# Interface substitutions in a minibinder against a Stage 0 sporulation protein A homolog

The target is the Stage 0 sporulation protein A homolog from *Christensenella hongkongensis*.

Target sequence: MKIKIGILEDEIEFCDKLKHELLKWAEEAKCFVEIKAYSTSEAFLLDFDSQEDFDIIFLDIVLPTSQTGMDVAKHIRETDNDVVLIFLTSNVSYMGEGYDVQALQYLIKPLRYPVIRKYMNKAKDILSRRTEKNYILTTRKMTIKIPFHSILYFDMISQRITIHTKDNEYTQWGRLRNIENQLPPEFIRCNRSTIVNVQVISSFLPGNEMKLINGQNLHVSDAWINQVRERWMYYFG

Starting binder sequence: MEFEVVEPRTEEERRALAIARRFSPRARLEARDYGDFRVVYVVDPDGRVYFTLSYDAETGAYLGRAIEPRYPR

Predicted structure:
Amino acid sequence: MKIKIGILEDEIEFCDKLKHELLKWAEEAKCFVEIKAYSTSEAFLLDFDSQEDFDIIFLDIVLPTSQTGMDVAKHIRETDNDVVLIFLTSNVSYMGEGYDVQALQYLIKPLRYPVIRKYMNKAKDILSRRTEKNYILTTRKMTIKIPFHSILYFDMISQRITIHTKDNEYTQWGRLRNIENQLPPEFIRCNRSTIVNVQVISSFLPGNEMKLINGQNLHVSDAWINQVRERWMYYFG
Amino acid sequence: MEFEVVEPRTEEERRALAIARRFSPRARLEARDYGDFRVVYVVDPDGRVYFTLSYDAETGAYLGRAIEPRYPR
């Protein structure tokens, strides 16, 4: 398991100790970690806003910049509700403020390894449960994890399946019937060549058409229209 | 605790230094010993840290590296 970790901390000695403890934990847990450490909120936000994808972020609450660690956490939560946030503090009086941003925990300085191990194990468990919420695409070149929530629909032409996501398209060889069993219940066949995510259907149109949230239209055949409508109403309901 | 300029001792250090020198040809290694662990910094003359490499002090085992844009000196 590979874990991408961001650290926003301006004190060099504390950050070096935290990196050491995280690397020690990774060896014991048999995980690979990729660590990026930032001394200013500006440097962190530049990378974060440029689509740097973190699994866990450690945030010092008190920073020598205009934005606090709490300000950074609020910014993160505008676009990412999944990343595990852990606050760092030398003062227990800050411990109540993390609730609003769904932080996993506050850690009191100085950090000790048993505390790091405990909360990194909790974070690993959280991340492992999210891995089960992915479509696994294996090609001759690579294995790709595609979050189910990002998938709009699968379509098939001549045993070539295209996976349409919010941002990208992926392809694989196969038939839709062979992948249906691994898909969660929001995915339903809507015609011979298409499986749609009902959570991305914005409306039903005349002529057995569905409009997706990205503006595309898909056809739903008579054989499936009732099942698709029922499933759609369950999720919006 | 004082930083000590060092020569690369490990393949990990040589690789990290080579990467940094593509951006800052005068990058060098500096080390800090914390007693129970040791850190090697890949820094340029302006104090900009590119990487830190962490070692167990007792065994000398390399534990891993971090990317470090945030530790100017």

All structures and binding outcomes described here are computational predictions, and none has been measured experimentally.

## Contacts with the target helix

The first design introduces p.Phe37Tyr into strand 2 of the starting binder, where the phenylalanine rests against target Asp16, Lys17 and His20. Predicted affinity decreases sharply, and the starting sequence remains the working design. The variant cannot be placed reliably on the target, perhaps because the site has little room for an added hydroxyl.

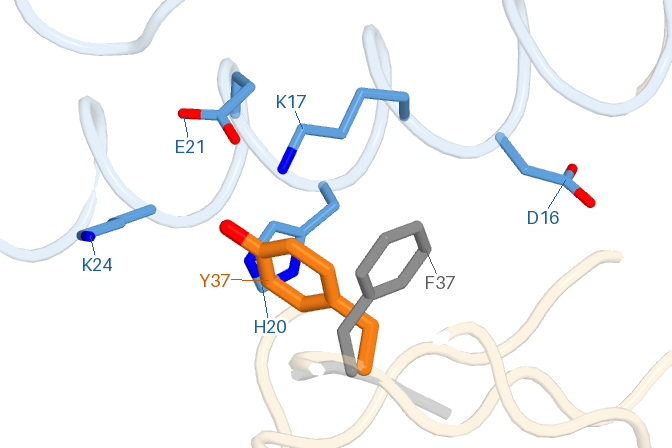
The p.Phe37Tyr variant is overlaid on the earlier pose, with the old side chain in gray, the new one in orange and target residues, including Asp16, Lys17 and His20, in blue. Here and below, any dashes link polar atoms that lie close in one sampled model; the description keeps to bonds found in a majority of the models.

In p.Tyr34Phe/p.Glu68Met, two polar groups are removed. Binder Tyr34, in a loop, lies against target Glu13 and Asp16 and hydrogen-bonds to the latter, while Glu68, on binder strand 4, forms a salt bridge with target Lys19. The pair is predicted to impair binding severely. No dependable complex emerges, and the loss of either polar interaction could be responsible.

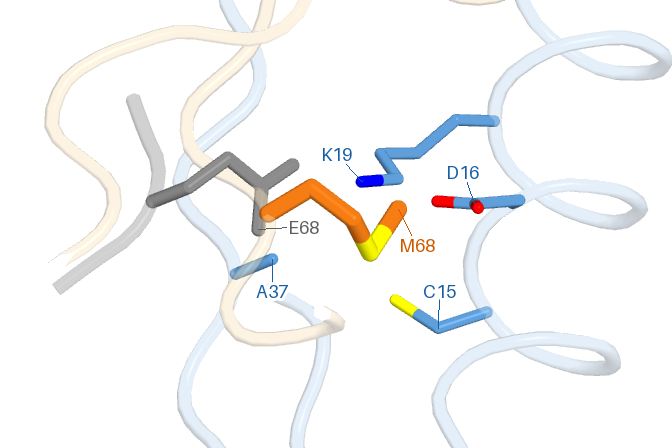
The p.Glu68Met substitution is superimposed on the earlier pose near target Cys15, Asp16, Lys19 and Ala37.

The design p.Tyr41His/p.Glu68Tyr replaces the same glutamate together with binder Tyr41, a strand 2 residue that contacts and hydrogen-bonds to target Asp16. Predicted affinity increases greatly, and this becomes the working design. In a shifted pose, His41 keeps the hydrogen bond and meets target Ile12, while Tyr68 hydrogen-bonds to target Lys19 and sits against target Ala37. Binder Thr52 also settles against Lys19, although binder Arg32 and Ile67 lose their packing with target Glu13 and Lys36, respectively. Both new rings combine a polar bond with a nonpolar contact, which may explain the gain, but this design cannot separate their contributions.

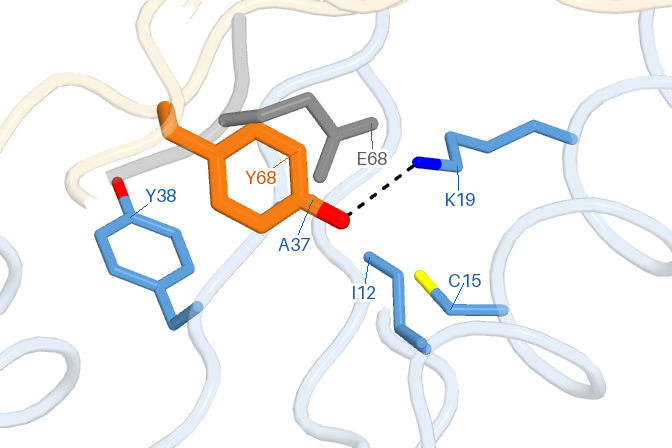
The p.Glu68Tyr substitution appears near target Lys19, Ala37 and Tyr38, with the old binder laid onto the new pose.

## The site between target Lys19 and Ala37

With p.Tyr68Lys, a flexible, positively charged side chain replaces the binder ring that spans target Lys19 and Ala37. The substitution is predicted to impair binding strongly. The bound arrangement becomes uncertain, and repulsion between the two lysines is a plausible cause.

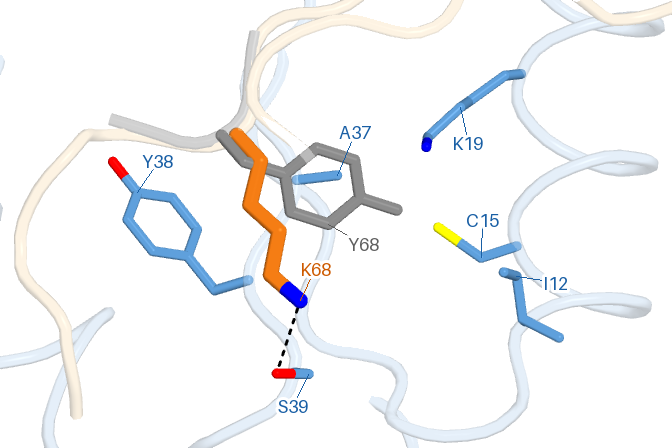
The p.Tyr68Lys substitution is shown with target Cys15, Lys19, Ala37 and Tyr38.

At the same position, p.Tyr68Glu restores the original glutamate while retaining binder His41. Predicted affinity decreases, so Tyr68 stays. The glutamate regains its salt bridge with target Lys19, and binder Ser54 acquires a hydrogen bond to target His20, but the packing of position 68 against target Ala37 disappears. This reversal isolates a contribution from Tyr68 and suggests that a hydrogen-bonding ring suits the site better than complementary charge alone.

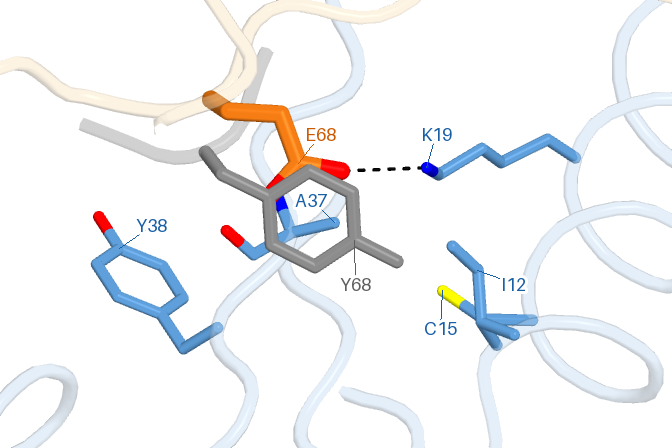
The p.Tyr68Glu substitution is shown beside target Lys19, Ala37 and Tyr38.

## The surface around target His20

Binder Tyr55, on strand 3, only grazes target His20, and p.Tyr55Glu makes it acidic. A large decrease in predicted affinity follows, with no well-defined bound pose. So marginal a contact does not explain the result; the tyrosine may instead support the binder's own fold.

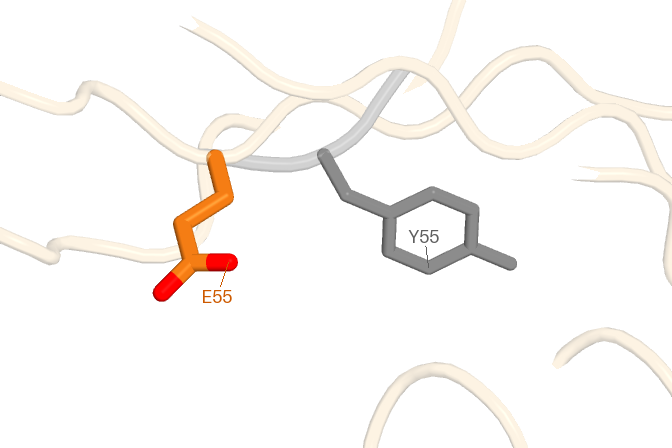
The p.Tyr55Glu substitution is shown with no target residue near enough to draw.

The substitution p.Phe37Trp enlarges the binder ring that lies on target Asp16, Lys17 and His20. It is predicted to impair binding markedly. Tryptophan still reaches Lys17 and His20 but loses Asp16, suggesting that the larger ring fits this stretch of helix less closely.

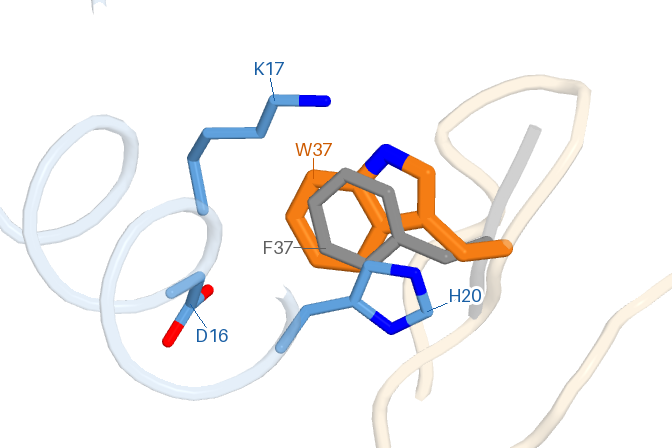
The p.Phe37Trp substitution is shown against target Asp16, Lys17 and His20.

In p.Tyr34Thr/p.Leu63Ile, the binder tyrosine that engages target Glu13 and Asp16 changes alongside Leu63, a strand 4 residue in light contact with target His20, Leu23 and Glu27. Predicted affinity decreases steeply, and the binder has no reliable placement. Threonine is probably too short to reproduce the tyrosine's contacts, although an effect of the isoleucine cannot be excluded.

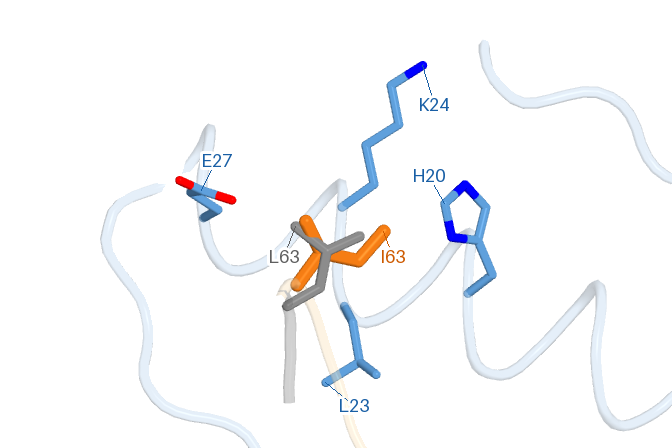
The p.Leu63Ile substitution is overlaid on the earlier pose near target His20, Leu23, Lys24 and Glu27.

## The binder's C-terminal loop

The design p.Pro72Leu alters a binder loop residue that has no persistent contact with the target. It is predicted to improve binding, and Leu72 joins His41 and Tyr68 in the working design. The leucine makes no lasting contact either, so the contacts do not explain the gain. Releasing proline's backbone constraint might help neighbouring residues settle on the target.

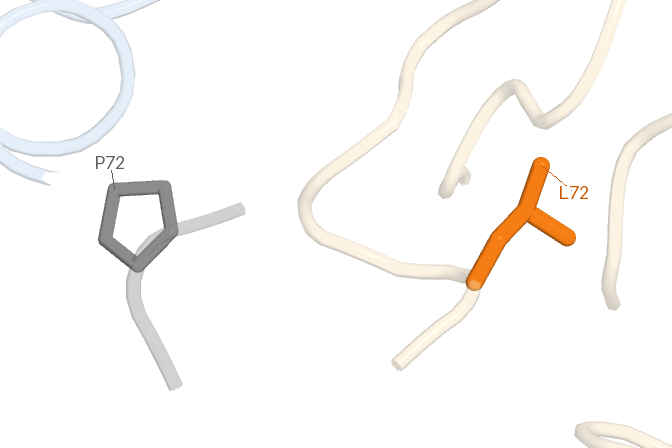
The p.Pro72Leu substitution is shown with the old binder laid onto the new pose and no target residue within drawing range.

On either side of that position, p.Tyr71Ile/p.Arg73Leu replaces a tyrosine that brushes target Ser39 and an arginine that forms a salt bridge with target Asp47. Predicted affinity decreases. Binder Ile71 now lies against target Ala43 and Leu46, but binder Arg70 loses its packing with those same residues, and Leu73 only skims Leu46. The new hydrophobic contacts apparently fail to repay the lost packing and salt bridge.

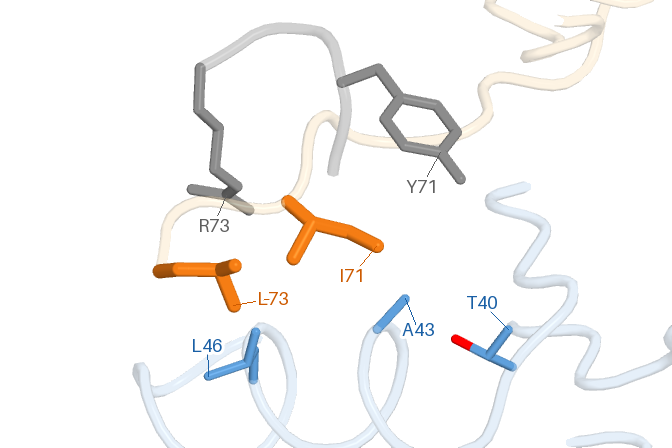
The p.Tyr71Ile/p.Arg73Leu pair appears near target Thr40, Ala43 and Leu46, with the old binder laid onto the new pose.

## The helix-facing sheet and its margins

The design p.Tyr34His/p.Arg65Glu changes the loop partner of target Glu13 and Asp16 and reverses the charge of binder Arg65, which lightly touches target Leu23 and Ile35 from strand 4. Together the substitutions are predicted to impair binding greatly. The pose is unresolved and neither change can be singled out, though histidine may lack the reach of the tyrosine hydroxyl.

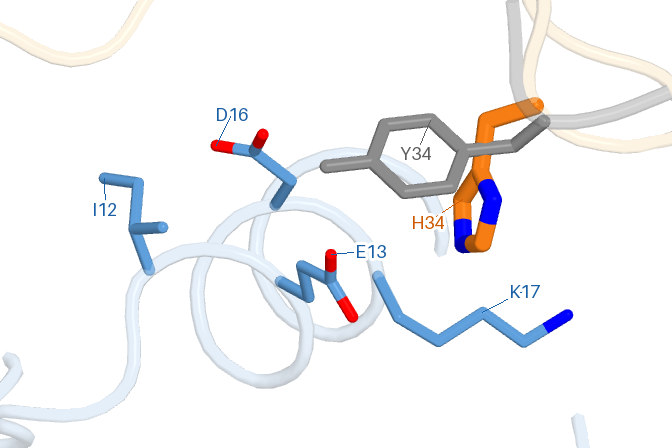
The p.Tyr34His substitution is superimposed on the earlier pose beside target Ile12, Glu13, Asp16 and Lys17.

The substitution p.Tyr55Glu recurs, now in the presence of Leu72, and again removes the binder ring at the fringe of target His20. Predicted affinity decreases sharply, as before, and no dependable pose is found. The repetition is consistent with a structural role for Tyr55.

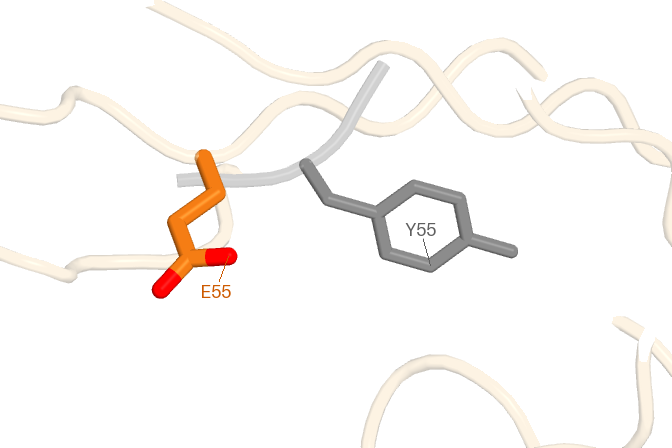
The p.Tyr55Glu substitution is shown without target residues, none being close enough to include.

In p.His41Tyr/p.Arg65Leu, the binder histidine that meets target Ile12 and Asp16 reverts to tyrosine, and the arginine near target Leu23 and Ile35 becomes hydrophobic. This combination is predicted to impair binding severely, leaving the complex poorly defined. Tyrosine was compatible with the starting pose but may crowd the shifted one; alternatively, the leucine may be responsible.

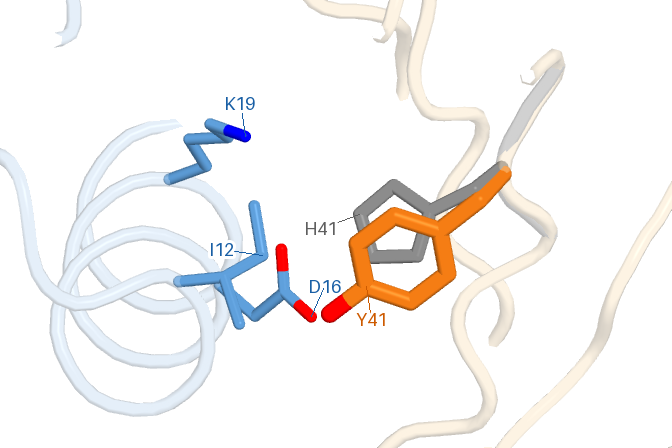
The p.His41Tyr substitution is overlaid on the earlier pose near target Ile12, Asp16 and Lys19.

Two binder arginines change in p.Arg65Gln/p.Arg73Lys, the first bordering target Leu23 and Ile35 and the second paired with target Asp47. Predicted affinity is essentially unchanged, and the working design is retained. Gln65 makes the same glancing contacts and Lys73 preserves the salt bridge, so neither position appears to require arginine specifically.

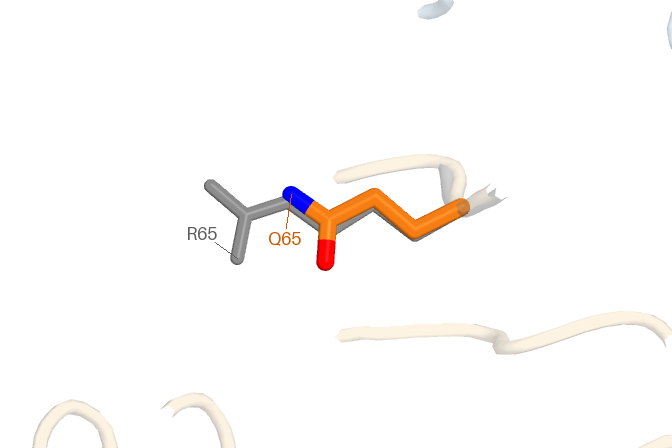
The p.Arg65Gln substitution is shown with no target residue close enough to appear.

The single substitution p.Arg65Phe puts an aromatic ring at that same margin, by target Leu23 and Ile35. The result is a large decrease in predicted affinity, without a trustworthy pose. Arginine's sparse contacts do not account for this. Given the glutamate, leucine and glutamine variants, the position may prefer a polar side chain that is not acidic.

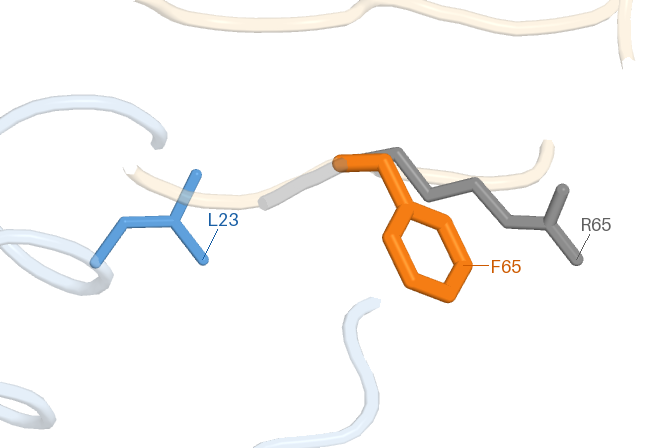
The p.Arg65Phe substitution is shown beside target Leu23.

With p.Phe37Ile, a branched aliphatic side chain replaces the binder ring on target Asp16, Lys17 and His20. It is predicted to impair binding strongly. Isoleucine keeps Lys17 and His20 but, like tryptophan, loses Asp16. Binder Tyr34, His41 and Leu63 gain packing with target Lys17, Asp16 and His20, respectively, yet binder Asp36 loses its salt bridge to Lys17 and binder Met1 its backbone hydrogen bond to target Glu13. The shape of phenylalanine may keep these surrounding interactions aligned.

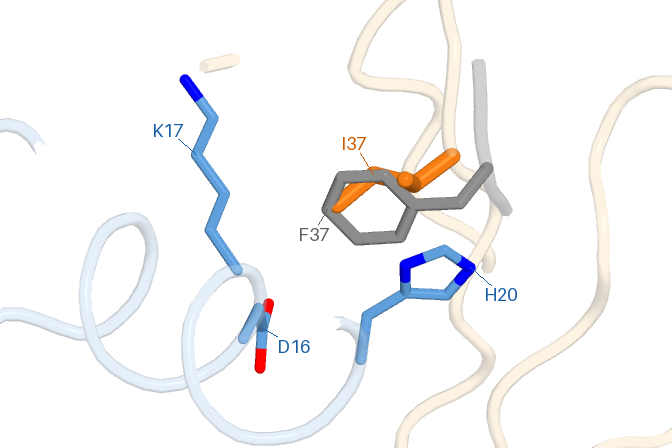
The p.Phe37Ile substitution is shown with target Asp16, Lys17 and His20.

## The interface as a whole

The best design overall carries p.Tyr41His/p.Glu68Tyr/p.Pro72Leu. Its interface is modelled with confidence, and its predicted affinity is far higher than that of the starting binder.

Final binder sequence: MEFEVVEPRTEEERRALAIARRFSPRARLEARDYGDFRVVHVVDPDGRVYFTLSYDAETGAYLGRAIYPRYLR

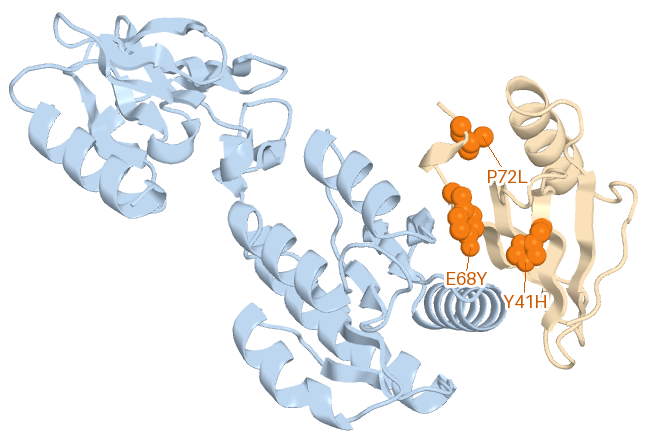
The final complex is shown with the target in pale blue, the binder in pale orange and the side chains that differ from the start as orange spheres.

The predictions favor a binder that engages three parts of the target. Along the helix containing target Asp16, they favor phenylalanine at binder position 37, accompanied by the hydrogen-bonding rings of Tyr34 and His41, although neither of those two is varied alone. Binder Val39 adds packing on Asp16, while binder Asp36 and Thr52 supply polar partners for target Lys17 and Lys19. At the target strand, binder Ile67 forms backbone hydrogen bonds with Ile35 and Ala37, flanked by packing from binder Ala66 and Pro69. Here position 68 does best as a tyrosine linking target Lys19 and Ala37. At the helix containing target Asp47, the favored binder loop offers positive charges at positions 70 and 73, keeps Arg70 against target Ala43 and Leu46, and has leucine rather than proline at 72.

The predictions disfavor changing the size or polarity of binder Phe37, placing a charge (especially a positive one) at 68, and trading the terminal loop's polar residues for aliphatic ones. They also caution against treating lightly contacting positions as free to vary, since glutamate at 55 and phenylalanine at 65 each greatly decrease predicted affinity.